Target, an antibiotic biosynthesis monooxygenase from Rhodobacterales: MYARITRYQIKSGHIDAAKAQAEAMKADIMALPGIKRFVNAIRDDGSGYIVTLVSSQAEAEASLPRVREIWGKMAEHLDGMPTPEGFDVVAQWENT

Starting nanobody, numbered sequentially along the chain: QVQLQESGGGLVQAGGSLRLSCAASRSTDGFLMMNWYRQPPGMQRELVATIAAGGSTNYADSVKGRFTISRDRARNTVYLQMNSLKPEDTGVYYCNAWVFADRTVALEDYWGQGTQVTVSS

Predicted complex (target, then binder):
Amino acid sequence: MYARITRYQIKSGHIDAAKAQAEAMKADIMALPGIKRFVNAIRDDGSGYIVTLVSSQAEAEASLPRVREIWGKMAEHLDGMPTPEGFDVVAQWENT
Amino acid sequence: QVQLQESGGGLVQAGGSLRLSCAASRSTDGFLMMNWYRQPPGMQRELVATIAAGGSTNYADSVKGRFTISRDRARNTVYLQMNSLKPEDTGVYYCNAWVFADRTVALEDYWGQGTQVTVSS
């Protein structure tokens, strides 16, 4: 299991539009090769994190062209560059 | 690595037009955003226009209706068409790009050296 964790900042006044655009992209996001989970957490100031869990690093890398296109649709709402980083998932726990 | 080279600056009379070019050293298909900034004399650098990977454009209020940003993918070039120029538009104009690093979703920030625009009254 591989994680991509991205810190981002949304432009002042763009939070509602950014949320709507992200929601509109749900099908495209959940169709990415090997995707298992997508969590997008945001504060009132537009700062936030996305955690994407993918079956393997190889599948996460194979999805990069599609991930870049998805970021392209969000670009007008961004204030500064988002900062993605990759991690090996060492534990994933869930309550039912 | 990406290099950005601005051109098309110069001296122009108020009411005139200039077209700035920003040539990238490689394909712009990996670019998330391309931006034009300007730095007026003695002032901070300010955003003028943006073009996103998806083609969406945005402009500073001070230039709306007078400036147009566009992209020529075949020439790896972004343009800023500046019409109805005012003395207040005087400054150094910088090209900026947010570029996906190879084989990642990491972004890198690239700047040109700038081109001078001087608008005389």
């Amino acid at each position: 299991m591989y994680a991509r964790i991205t810190r981002y900042q949304i432009k002042s006044g763009h939070i509602d539009a950014a949320k709507a655009q992200a929601e509109a992209m749900k099908a495209d996001i959940m169709a990415l090769p090997g995707i298992k989970r997508f969590v997008n957490a945001i504060r009132d100031d537009g700062s936030g994190y996305i955690v994407t869990l993918v079956s393997s690093q190889a599948e996460a890398e194979a999805s990069l062209p599609r991930v870049r296109e998805i970021w392209g649709k969000m670009a007008e709402h961004l204030d500064g560059m988002p900062t993605p980083e990759g991690f090996d998932v060492v534990a994933q726990w869930e309550n039912t | 690595q990406v290099q950005l080279q601005e051109s098309g600056g110069g001296l122009v009379q108020a009411g005139g037009s200039l077209r700035l070019s920003c040539a990238a050293s490689r394909s712009t298909d990996g670019f998330l955003m391309m931006n034009w900034y300007r730095q007026p004399p003695g002032m901070q650098r300010e955003l003028v226009a943006t073009i996103a990977a998806g083609g969406s454009t945005n402009y500073a209020d001070s230039v709306k209706g007078r400036f147009t940003i566009s992209r020529d993918r075949a020439r790896n070039t972004v343009y800023l068409q500046m019409n109805s120029l005012k003395p207040e538009d005087t400054g150094v104009y910088y090209c900026n790009a947010w570029v996906f690093a190879d084989r990642t979703v990491a972004l890198e920030d690239y700047w040109g050296q700038g081109t001078q625009v001087t608008v005389s009254s």

The site combined a helical face of the target, including Leu64, Val67, Arg68, Trp71 and Ala75, with the loop around Met81 and the strand at Pro84. The nanobody reached it through CDR3 (contacts from Trp98 to Asp109) and CDR1 (Leu32 and Met33). All structures and binding outcomes here were computed, not measured. Each trial changed the template, the best nanobody so far, and was compared with it.

## Trial 1

Phenylalanine 100 to leucine came with alanine 106 to serine. Phe100 had rested against target Arg68, while Ala106 grazed target Pro84. The variant was predicted to bind far less strongly and could not be placed reliably. Aromatic rings stack well on arginine, so losing the ring was a plausible cause, though not an isolated one.

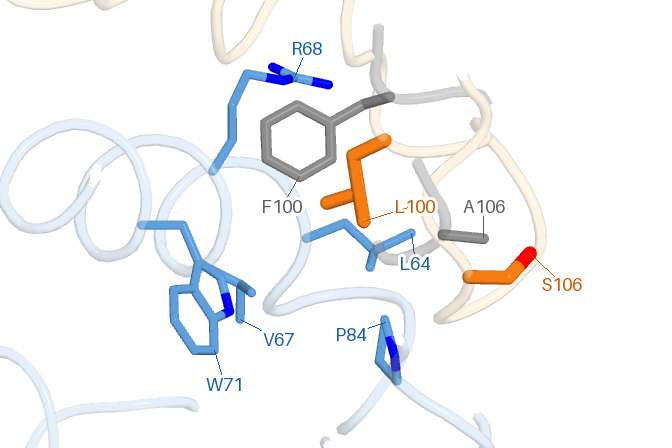
Phe100 to Leu and Ala106 to Ser near target Arg68 and Pro84, with old side chains gray, new ones orange and target residues blue. In every panel, a dashed line is a polar contact in that particular model; the text follows the consensus of the predictions, so the two can differ.

## Trial 2

The changes were leucine 32 to serine and leucine 107 to serine. These leucines had covered target Trp71 and the target's Met81–Pro82 segment, respectively. Predicted affinity came out behind, with the binding geometry uncertain. Small polar serines probably covered these greasy surfaces poorly.

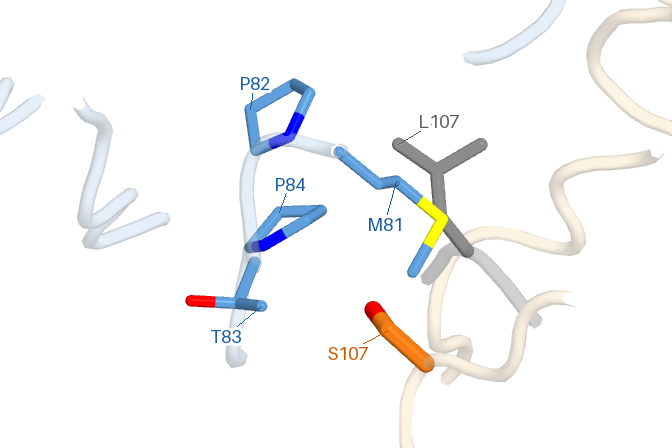
Leu107 to Ser beside target Met81 and Pro82.

## Trial 3

This trial combined phenylalanine 100 to isoleucine, aspartate 102 to glycine and leucine 107 to tyrosine. Phe100 had lain on target Arg68, Asp102 had brushed it, and Leu107 had met target Met81 and Pro82. Modelled binding decreased sharply, leaving no trustworthy placement. Two reshaped contacts or a floppier loop could each have been responsible.

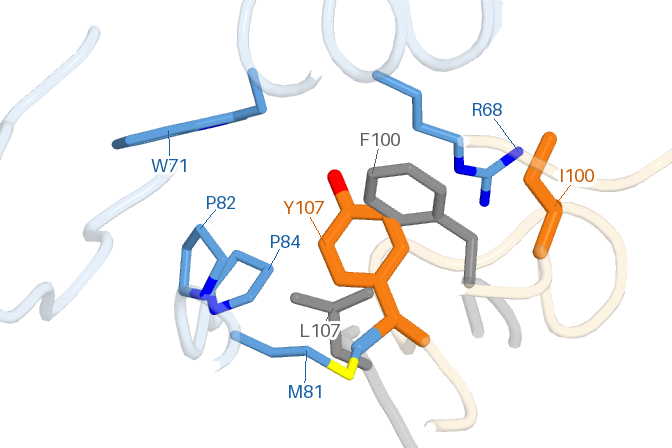
Leu107 to Tyr and Phe100 to Ile with target Arg68, Met81 and Pro82.

## Trial 4

Methionine 33 to histidine joined tryptophan 98 to valine and alanine 106 to isoleucine. Met33 had contacted target Ala75, Trp98 had spanned target Leu78, Gly80 and Met81, and Ala106 had skimmed target Pro84. Predicted binding was far down, and the complex was poorly defined. Valine probably could not fill the indole's space, although the other changes may have contributed.

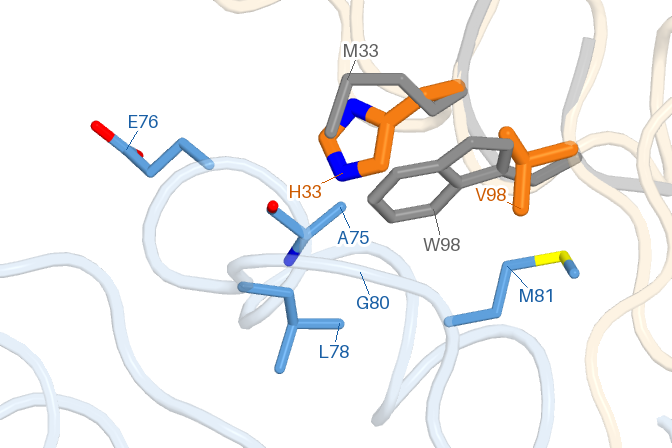
Trp98 to Val and Met33 to His, laid onto the template's pose, near target Ala75, Leu78 and Met81.

## Trial 5

Phenylalanine 100 to tyrosine and leucine 107 to valine altered the side chains facing target Arg68 and target Met81 and Pro82. The computed effect was unfavorable, with no dependable arrangement. Even conservative changes were costly together, perhaps through the added hydroxyl or valine's shorter reach.

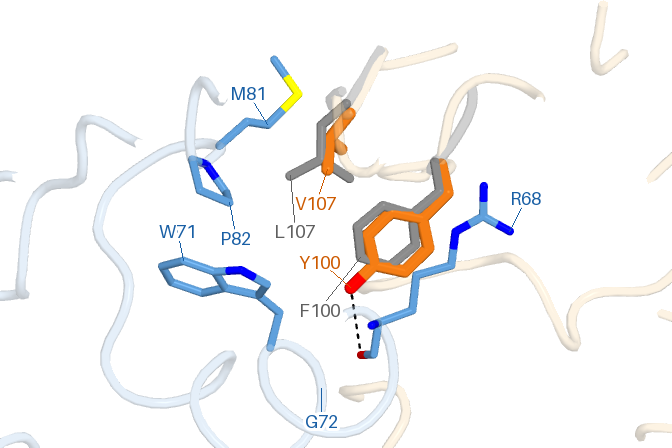
Leu107 to Val and Phe100 to Tyr with target Arg68, Met81 and Pro82.

## Trial 6

Alanine 101 to glutamine changed a residue whose backbone hydrogen-bonded to target Arg68. Predicted affinity held about level, and the template stayed. Gln101 kept the bond, as suited a contact made by the main chain.

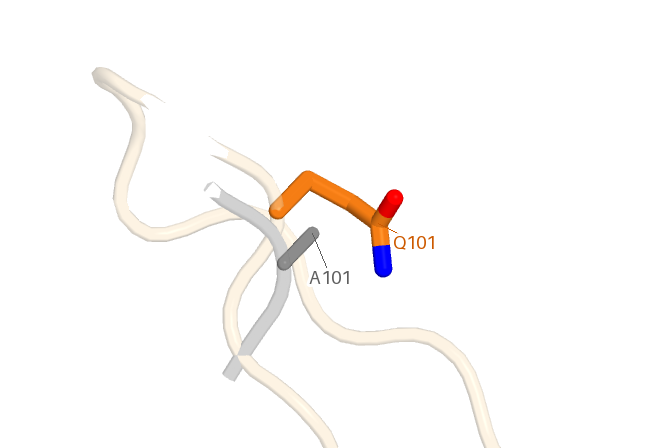
Ala101 to Gln, with no target residue close enough to be drawn.

## Trial 7

Glutamate 108 to proline affected a residue in only slight contact with target Met81. The variant was modelled as binding far less strongly, without a settled position. Proline restricts the backbone and lacks an amide hydrogen, so it may have distorted CDR3 between the binder's Leu107 and Asp109.

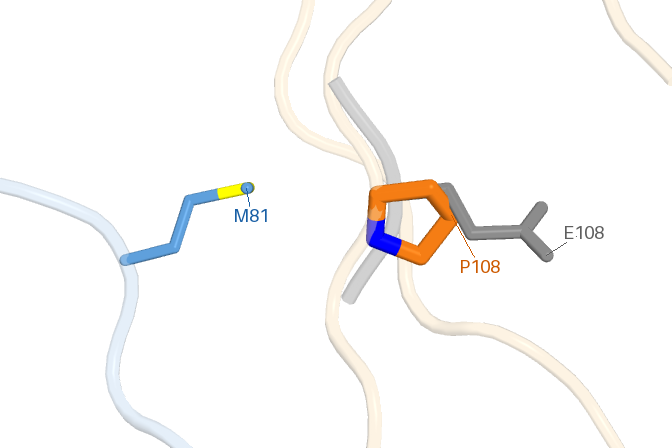
Glu108 to Pro, laid onto the template's pose, near target Met81.

## Trial 8

Threonine 104 to asparagine changed the binder's other backbone hydrogen-bond partner for target Arg68. Expected affinity came out behind, and the new contacts were uncertain. Replacing a compact hydroxyl-bearing side chain with an amide may have disturbed the local loop shape.

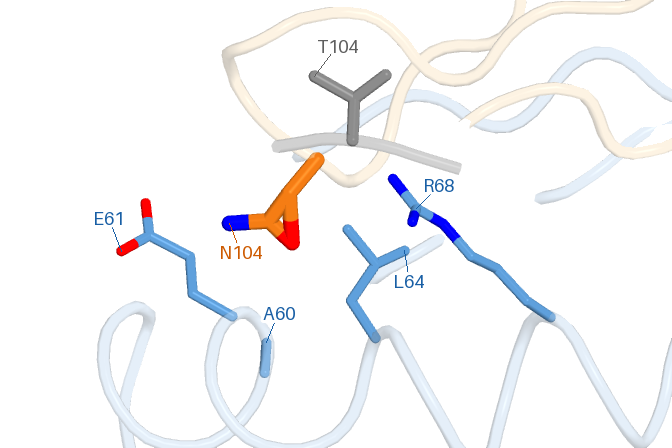
Thr104 to Asn near target Leu64 and Arg68.

## Trial 9

The changes were aspartate 102 to glutamate, arginine 103 to asparagine and threonine 104 to serine. Asp102 had grazed target Arg68, Arg103 had grazed target Leu64 and Arg68, and Thr104 had bonded to Arg68 through its backbone. Predicted binding increased, and this variant became the template. The contacts were unchanged and did not explain the gain. Removing a positive charge near Arg68 may have helped, but no change was tested alone.

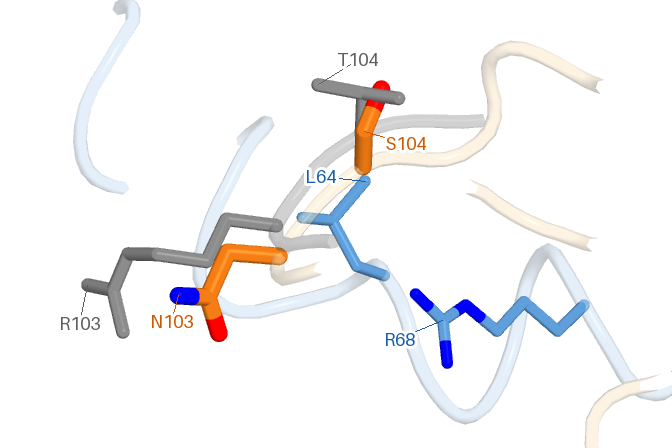
Thr104 to Ser and Arg103 to Asn beside target Leu64 and Arg68.

## Trial 10

Phenylalanine 100 to aspartate replaced the ring lying against target Arg68. Computed binding was far down, with no reliable placement. Although aspartate can pair with arginine, this position apparently needed a broad, flat surface more than an opposite charge.

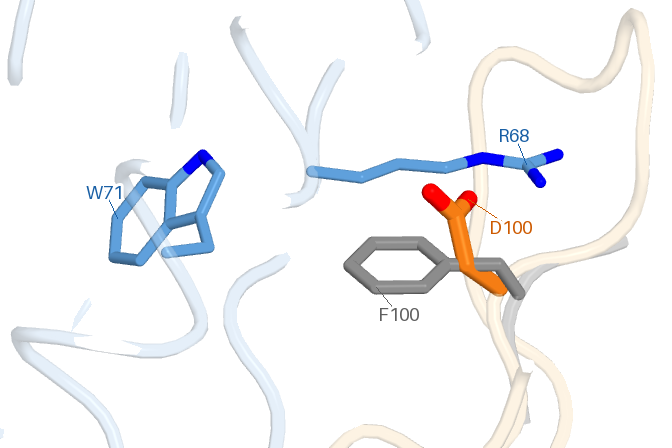
Phe100 to Asp, laid onto the template's pose, near target Arg68 and Trp71.

## Trial 11

Asparagine 103 to threonine accompanied leucine 107 to tyrosine. Asn103 had lightly touched target Leu64 and Arg68, and Leu107 had sat against target Met81 and Pro82. The predicted effect was strongly unfavorable, and the geometry unresolved. Tyr107 had also featured in trial 3, suggesting that its ring was too bulky, though it was never tried alone.

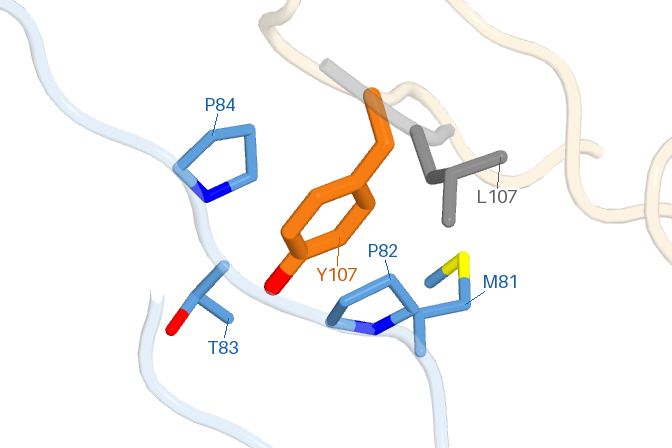
Leu107 to Tyr beside target Met81 and Pro82.

## Trial 12

Alanine 106 to lysine lengthened a side chain at the margin of target Pro84. Modelled affinity held roughly steady, and the change was not kept. Lys106 made the same faint contact, suggesting room for a long side chain.

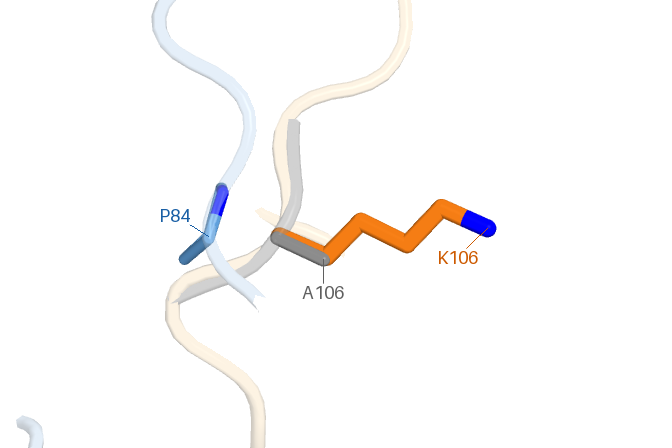
Ala106 to Lys near target Pro84.

## Trial 13

Leucine 32 to isoleucine came with threonine 50 to tyrosine and tryptophan 98 to isoleucine. Leu32 had contacted target Trp71 and Ala75, Thr50 in CDR2 had brushed target Lys11, and Trp98 had covered target Leu78, Gly80 and Met81. The variant was expected to bind far less strongly and had no clear position. As in trial 4, losing the indole was a likely but unisolated cause.

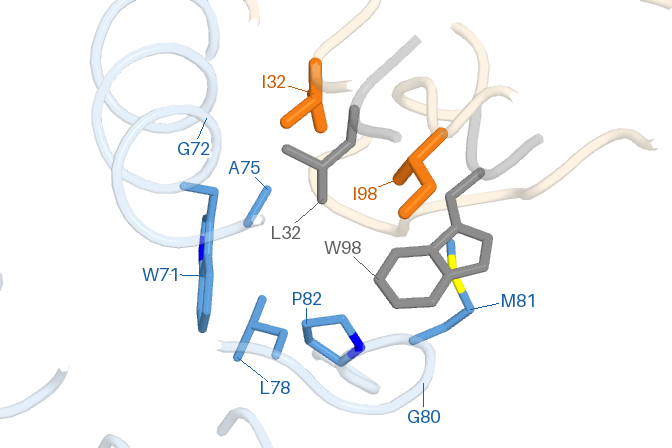
Trp98 to Ile and Leu32 to Ile with target Trp71, Ala75, Leu78 and Met81.

## Trial 14

Alanine 101 to glutamine was paired with glutamate 108 to lysine. Ala101 had made its backbone bond to target Arg68, and Glu108 had skimmed target Met81. Predicted affinity came out ahead, making this the template. Both contacts persisted, while the binder's Trp98 lost touch with target Leu78, so contacts did not explain the gain. Gln101 alone had been neutral on an earlier template, which hinted at Lys108 or the combination.

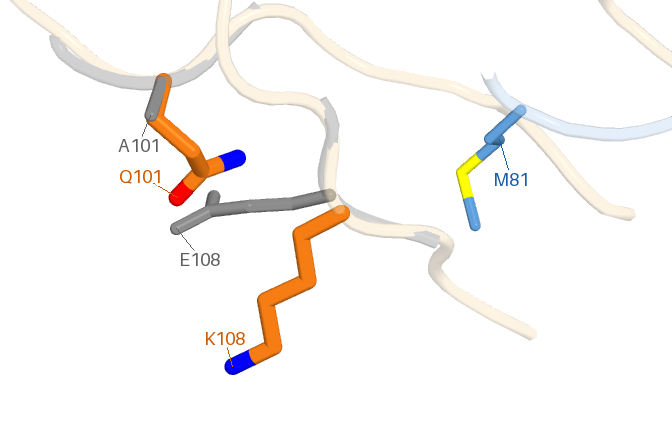
Ala101 to Gln and Glu108 to Lys, with target Met81.

## Trial 15

Glycine 30 to aspartate altered a CDR1 position with no steady target contact. Computed binding showed essentially no change, and the template stayed. Asp30 formed a salt bridge with target Arg68, but the cost of shedding water or losing glycine's flexibility may have offset it.

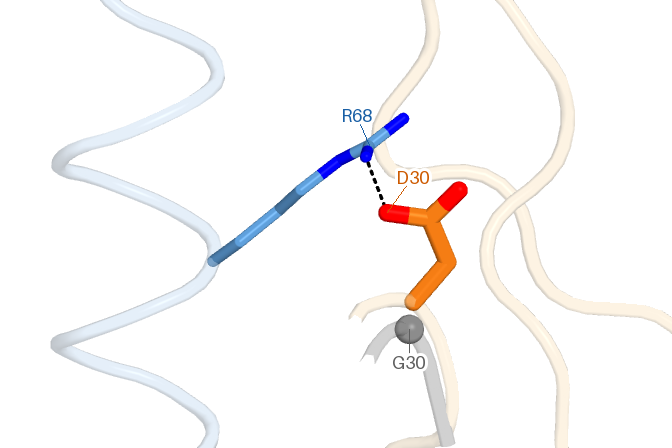
Gly30 to Asp with target Arg68.

## Trial 16

Glutamine 101 to tyrosine revisited the residue bonded through its backbone to target Arg68. Predicted binding was far down, and the complex became uncertain. Since alanine and glutamine were both tolerated, the bulky ring may have upset the loop that presented this bond.

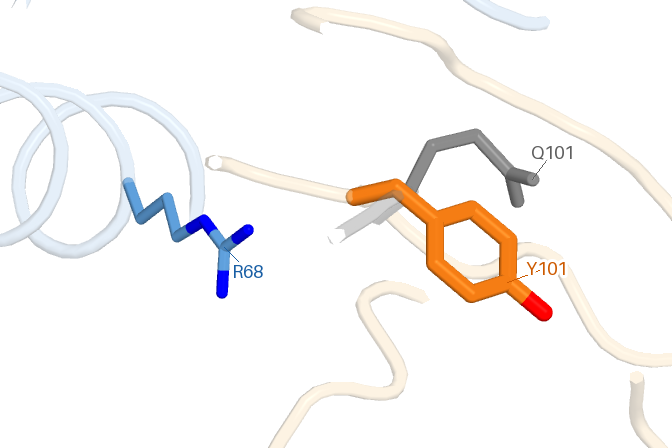
Gln101 to Tyr, laid onto the template's pose, near target Arg68.

## Trial 17

Alanine 106 to lysine was tried again where Ala106 grazed target Pro84. The modelled effect was favorable, and the change was kept. Lys106 still made only slight contact, which left the gain unexplained. The difference from trial 12 may have reflected the binder's added Gln101 and Lys108, or variation between predictions.

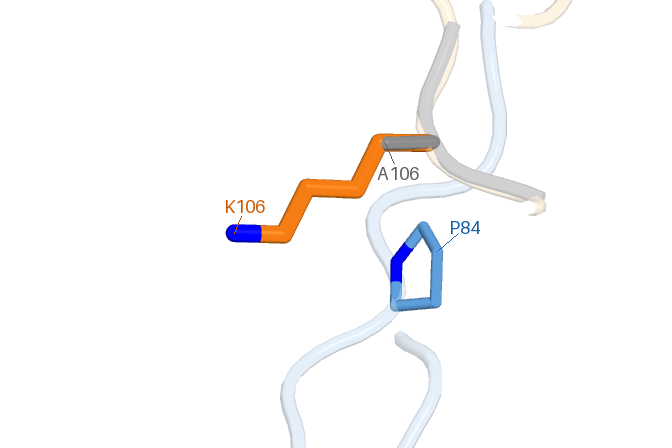
Ala106 to Lys beside target Pro84.

## The final design

The best design overall came from trial 17: QVQLQESGGGLVQAGGSLRLSCAASRSTDGFLMMNWYRQPPGMQRELVATIAAGGSTNYADSVKGRFTISRDRARNTVYLQMNSLKPEDTGVYYCNAWVFQENSVKLKDYWGQGTQVTVSS

It carried Gln101, Glu102, Asn103, Ser104, Lys106 and Lys108, all in CDR3, and was predicted to bind far better than the start. Its interface was modelled with moderate confidence. Binder Trp98 again reached target Leu78, and in CDR2, Ala52 met target Ala75 while Ser56 hydrogen-bonded to target Glu76.

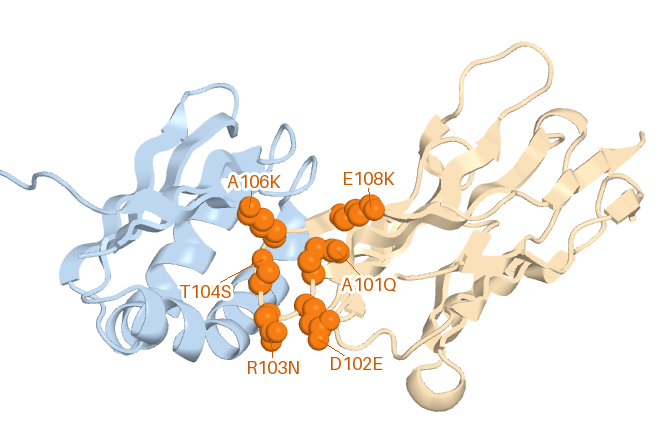
The final complex, with the target pale blue, the binder pale orange and side chains differing from the start as orange spheres.

The predictions favored keeping the binder's hydrophobic contacts: Phe100 against target Arg68, Trp98 over target Leu78, Gly80 and Met81, Leu107 on target Met81 and Pro82, and Leu32 and Met33 on target Trp71 and Ala75. Of these, only Phe100 was changed alone. Binder Val105, against target Leu64, Val67 and Pro84, and Asp109, against target Met81, went untested.

They also favored preserving the backbone bonds to target Arg68, with alanine or glutamine at binder position 101 and serine or threonine at 104. Predicted gains came from polar or charged side chains in and around these bonds and at the lightly contacting positions 106 and 108. The changes to avoid were aspartate at 100, tyrosine at 101, asparagine at 104, proline at 108 and, less certainly, shrinking Trp98 or resizing Leu107.